Substitutions in a nanobody against a GIY-YIG domain protein

The target is a GIY-YIG domain-containing protein from Pseudomonadota: MANEDRIIAVYMMANRKQGALYTGVTSHLVQRVWQHREGIFGGFTQKYGCKTLVWYELHDEISTAIAREKSLKSYRRKNKINLITERNPDWKDLWFEITG

The starting nanobody, numbered sequentially along its chain, is: QVQLVESGGGLVRTGGSLRLSCAASGSISKYRLPKWYRQAPGLQREWIATIFPDGSVKYASSVEGRFTGSRENEETVYLYLNNLEPEDTAVYYCEVLDLLTGVTYWGQGTQVTVSS

The predicted pose of the binder on its target:
Amino acid sequence: MANEDRIIAVYMMANRKQGALYTGVTSHLVQRVWQHREGIFGGFTQKYGCKTLVWYELHDEISTAIAREKSLKSYRRKNKINLITERNPDWKDLWFEITG
Amino acid sequence: QVQLVESGGGLVRTGGSLRLSCAASGSISKYRLPKWYRQAPGLQREWIATIFPDGSVKYASSVEGRFTGSRENEETVYLYLNNLEPEDTAVYYCEVLDLLTGVTYWGQGTQVTVSS
């Protein structure tokens, strides 16, 4: 039996605690984070080595996720760091949280 | 594209042990992420373990220390069940997430029954 692994989320990748941050949106969170980790997604995360999932927010609809992503991309860096630290103070890799 | 067959279930007494196997029709490579689940009657399916490409395993807290997951080869993973209790009675499922396609595959499950 086969099913689509559809997980709609806004997320942030980092290269180290309080390092370079990438904000994205996806309807396939596990696959997308895997692409970042393997360095095959390209762009900012490949260039700066942002391979650690440090924050995510699940959504029921892609349209609400896209709106949230646009809002987060306008945040100052300090406010993005506050979001991450509030839920993930040690900036642990959340990869096996979304795979477990 | 991927067919999964679990085996090794059965009836066992409290404190006993079983080895479950999950055989895949194709390679379980670094692009595929095998997981174990179980479902007891009347309950939701419970995640048990995820076996990562580097051989490390993450366990649910309910089974950590008693269950051991491992990769035998590119086609087979195991779940060793030790110190079984009646609460471990369930159908045990193997799931494989294909990271390239985003598709999950499930086996039909194998029944584990633990008697007092």

All structures and outcomes here are computed predictions that have not been checked by experiment.

The first variant combines Y31S in the binder's CDR1 with L100G in CDR3, and predicted affinity decreases. Both substitutions remove a bulky side chain, but neither this variant nor the start has a reliable pose, so no contact explains the drop.

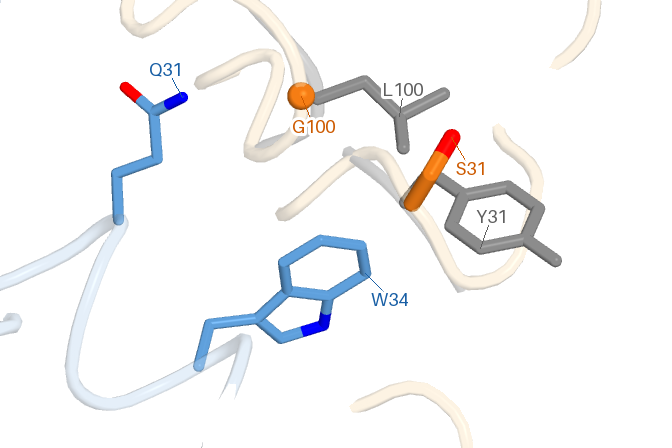
Y31S and L100G with target Gln31 and Trp34, showing old side chains in gray, new ones in orange and target residues in blue. The close-ups each come from a single predicted structure, whose polar contacts are dashed; the text goes by what most predictions agree on, which may be fewer bonds.

G102M with Y105R, both in CDR3, scores below the start. A flexible hydrophobic side chain and a positive charge enter the loop, and the binder's placement stays uncertain.

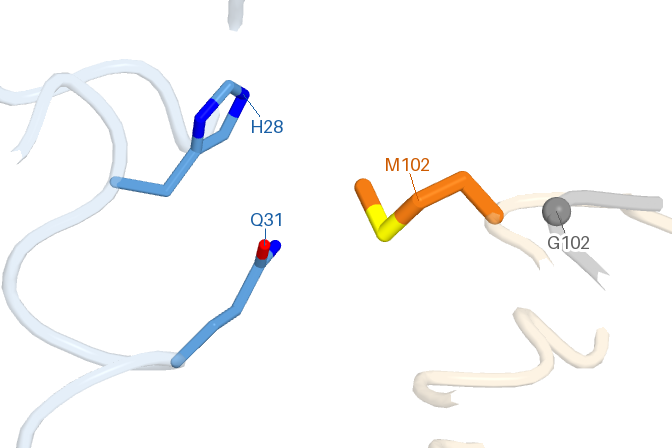
G102M with target His28 and Gln31, the old binder laid over the new pose.

Pairing L97G with L100S comes out behind in the prediction. CDR3 gives up two leucines, again without a dependable pose to interpret.

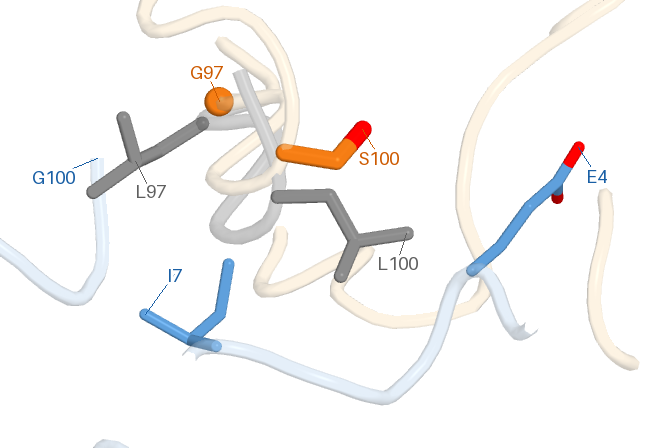
L97G and L100S with target Glu4, Ile7 and Gly100, the old binder laid over the new pose.

With L97A and L99Y, predicted affinity falls below that of the start. Shrinking one CDR3 leucine and making another aromatic leaves the docking unresolved.

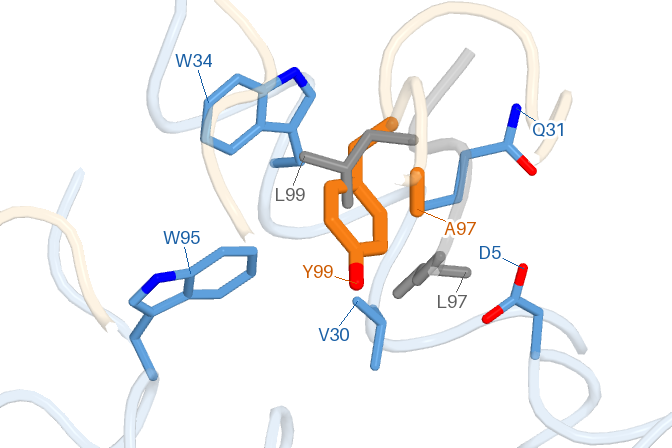
L97A and L99Y with target Asp5, Val30, Gln31, Trp34 and Trp95.

K30R and Y31R together score below the start. CDR1 gains a positive charge, but the model still cannot place the binder with confidence.

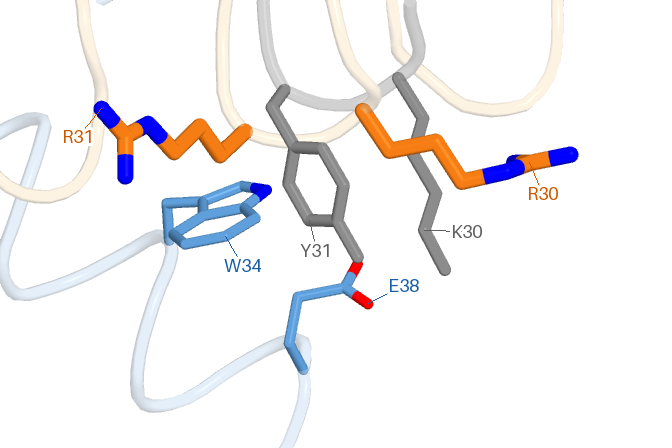
K30R and Y31R with target Trp34 and Glu38.

K30H with L99W comes out behind in the prediction. Rings in CDR1 and CDR3 yield no trustworthy contacts, and the start remains the running best.

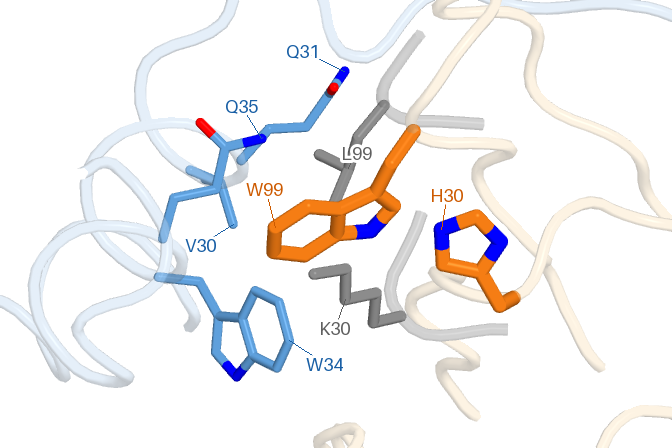
K30H and L99W with target Val30, Gln31, Trp34 and Gln35, the old binder superimposed on the new pose.

Next come L100I and G102S in CDR3, and predicted affinity increases sharply. A well-defined pose appears, with the binder's Ile100 making a backbone hydrogen bond to target Gln31. Binder Ser102 pairs backbone to backbone with target Asp5, forms another hydrogen bond to that residue's backbone, and rests against target His28 and Gln31.

Serine's small hydroxyl side chain suits such polar surroundings. Branched isoleucine and the loss of a flexible glycine may also steady the loop, though neither substitution can be credited alone. Both are carried forward in the new running best.

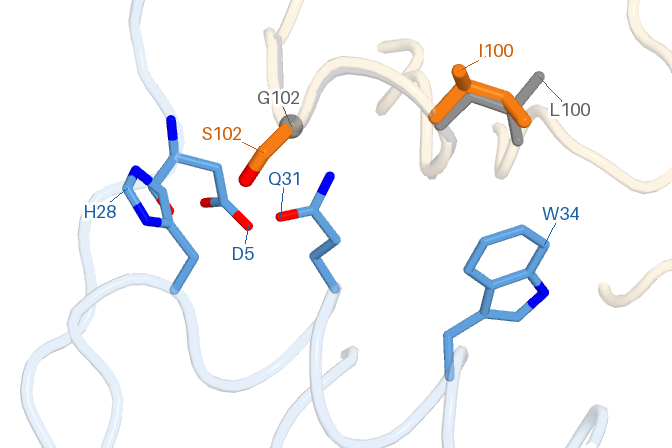
L100I and G102S with target Asp5, His28, Gln31 and Trp34.

K58R, in CDR2, scores above the running best and is kept. The lysine lay against target Phe96, and arginine preserves that contact while adding a hydrogen bond to the Phe96 backbone. Its long side chain and flat, donor-rich tip plausibly suit a spot offering both a ring and a backbone carbonyl. The gain comes even though binder Ser102 loses its extra bond to target Asp5.

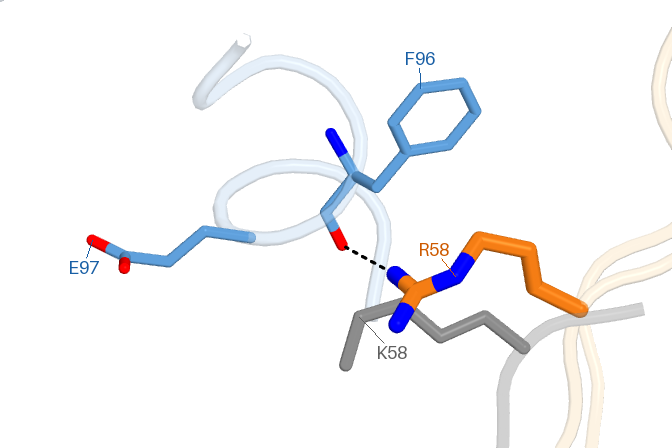
K58R with target Phe96 and Glu97.

Under S102D and Y105F, predicted affinity decreases steeply. In the running best, binder Ser102 pairs with the target's Asp5 backbone and hydrogen-bonds to its His28, while binder Tyr105 leans on target Ala2. The variant has no reliable pose. A new negative charge beside Asp5 is a plausible cause, but the missing tyrosine hydroxyl could also contribute.

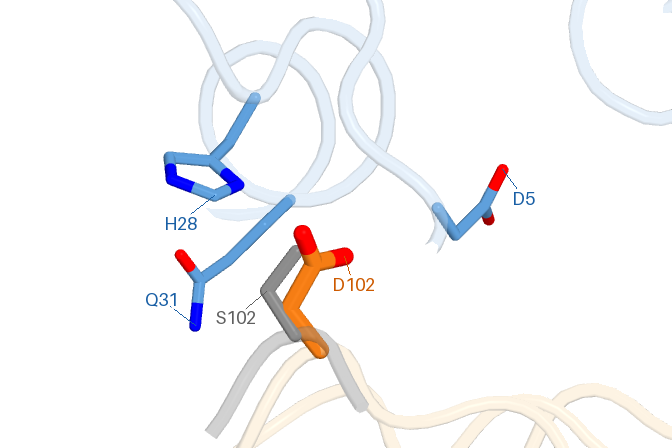
S102D with target Asp5, His28 and Gln31.

L99S with I100T comes out far behind in the prediction, and the pose becomes uncertain. The binder's Leu99 and Ile100 each touched target Trp34 and made a backbone hydrogen bond to target Gln31. Smaller polar side chains would cover the tryptophan ring poorly, which may in turn unsettle those bonds.

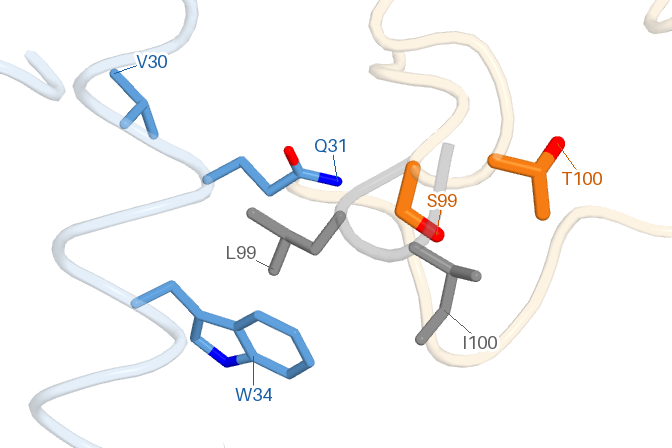
L99S and I100T with target Val30, Gln31 and Trp34, the variant laid over the earlier design's pose.

The variant carrying T50L in CDR2 and T101H in CDR3 scores far below the running best. Binder Thr50 hydrogen-bonded to the backbone of target Thr99, whereas leucine only presses against that residue. The binder's Leu33, Lys35 and Phe52 also lose their packing on Thr99, suggesting that leucine crowds its neighbors away. Binder position 101 only grazes target Gln31 before and after, so T50L is the likelier cause.

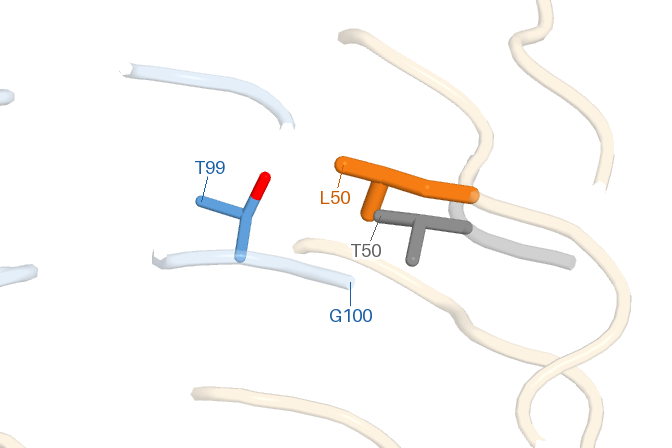
T50L with target Thr99 and Gly100.

Combining R58V and L97I brings a large decrease in predicted affinity, with no dependable pose. Valine is too short and nonpolar to reproduce binder Arg58's hold on target Phe96. Binder Leu97 sat against target Asp5 and Val30, where isoleucine's different branching may fit less well. Either change could be responsible.

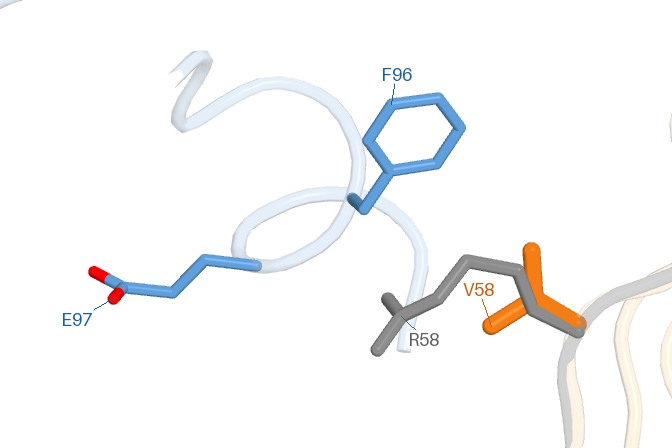
R58V with target Phe96 and Glu97, the variant laid over the earlier design's pose.

L97V and V103I, both in CDR3, come out far behind in the prediction. At binder position 97, the shorter valine gives up target Asp5 and Val30 and merely brushes Gln31. At 103, faint contact with target Ala2 and Asn3 gives way to none that persists. Binder Lys35 also loses its hydrogen bond and packing with target Thr99, hinting at a wider shift in the interface.

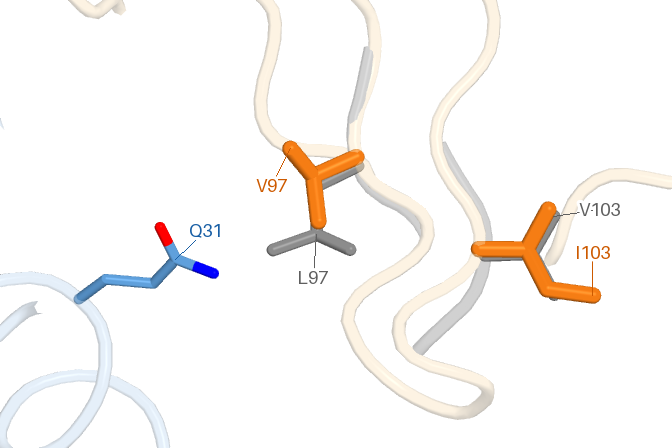
L97V and V103I with target Gln31, the old binder laid over the new pose.

With P34S in CDR1 and T101E in CDR3, predicted affinity increases, and both substitutions join the running best. Binder position 34 has no lasting target contact as proline or serine, and position 101 still only skims target Gln31. Elsewhere, binder Val103 now settles against target Asn3. The substituted residues' own contacts do not explain the gain, which may reflect a change in loop shape.

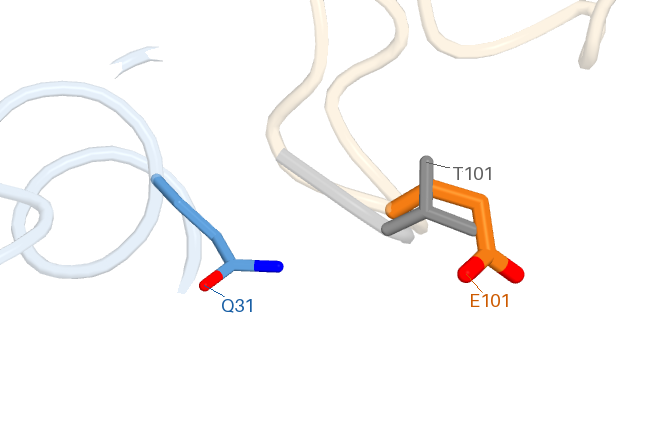
T101E with target Gln31.

On its own, Y105A scores far below the running best. The binder's tyrosine rested on target Ala2, and alanine makes no steady contact. This isolates the position and suggests that the large side chain helps hold the target's N-terminal segment, perhaps also by supporting CDR3.

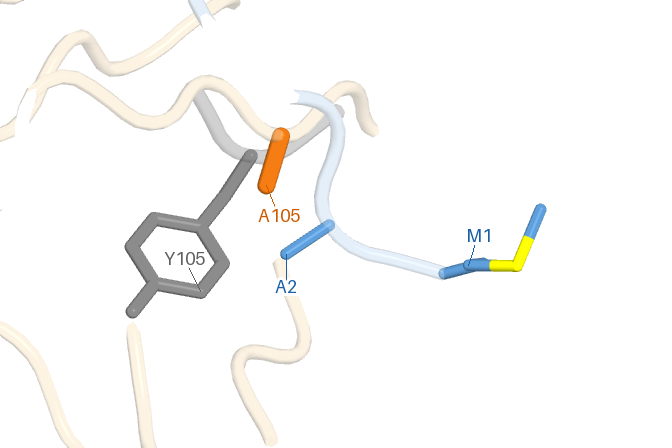
Y105A with target Met1 and Ala2.

K35Y, in CDR1, lowers predicted affinity and is not kept. Tyrosine still lies against target Thr99 but lacks the lysine's hydrogen bond to its backbone, and binder Ser102 loses its bond to target His28. A flexible amine seems to reach that backbone more easily than a rigid ring can.

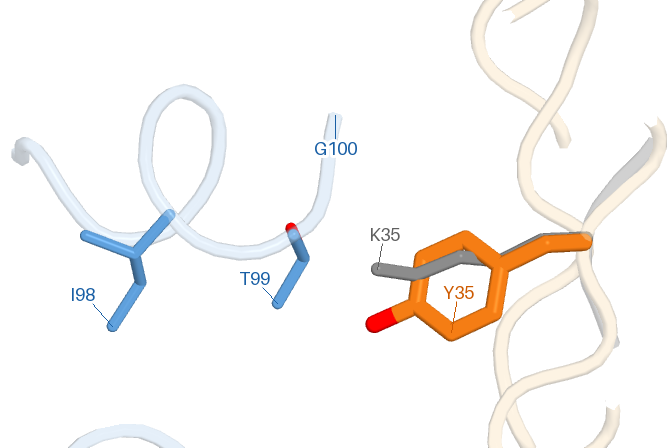
K35Y with target Ile98, Thr99 and Gly100.

The best design overall carries P34S, K58R, L100I, T101E and G102S. It has a confidently modelled interface and scores far above the start in predicted affinity: QVQLVESGGGLVRTGGSLRLSCAASGSISKYRLSKWYRQAPGLQREWIATIFPDGSVRYASSVEGRFTGSRENEETVYLYLNNLEPEDTAVYYCEVLDLIESVTYWGQGTQVTVSS

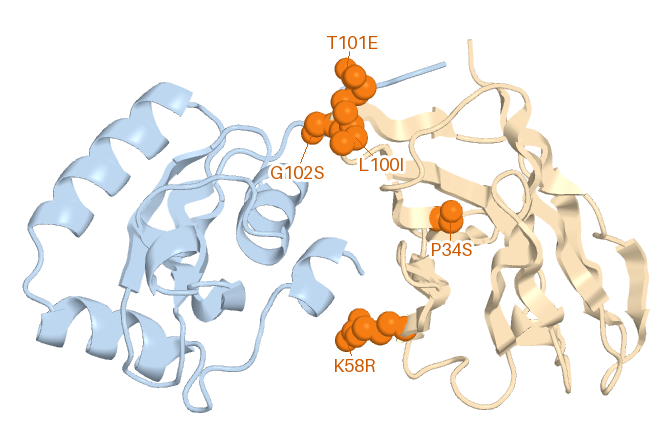
The final complex, with the target in pale blue, the binder in pale orange and side chains that differ from the start as orange spheres.

The predictions favor a binder that grips three parts of this target. Along the target's N-terminal segment, CDR3 forms backbone pairs, Ser102 with target Asp5 and Thr104 with target Asn3, while binder Val103 and Tyr105 cover target Ala2. A small, neutral hydrogen-bonding residue appears to suit binder position 102, beside target His28, and tyrosine is much preferred to alanine at 105.

On the helix bearing target Val30, Gln31 and Trp34, the model favors hydrophobic side chains. Binder Leu97 reaches Val30, while binder Leu99 and Ile100 join Tyr31 against Trp34 and bond to Gln31 through their backbones. Every variant replacing Leu97 or Leu99 falls behind, though always alongside another substitution.

At the target's C-terminal end, the favored arrangement mixes packing with hydrogen-bond donors. Binder Lys35 and Thr50 bond to the backbone of target Thr99, with binder Leu33, Phe52 and framework Trp47 packing around the target's tail. Binder Arg58 outperforms lysine against target Phe96, although only its packing persists in the final model. The predictions argue against bulky replacements for the donors at binder positions 35 and 50, an acidic residue at 102, and small or polar side chains in place of CDR3's hydrophobic contacts.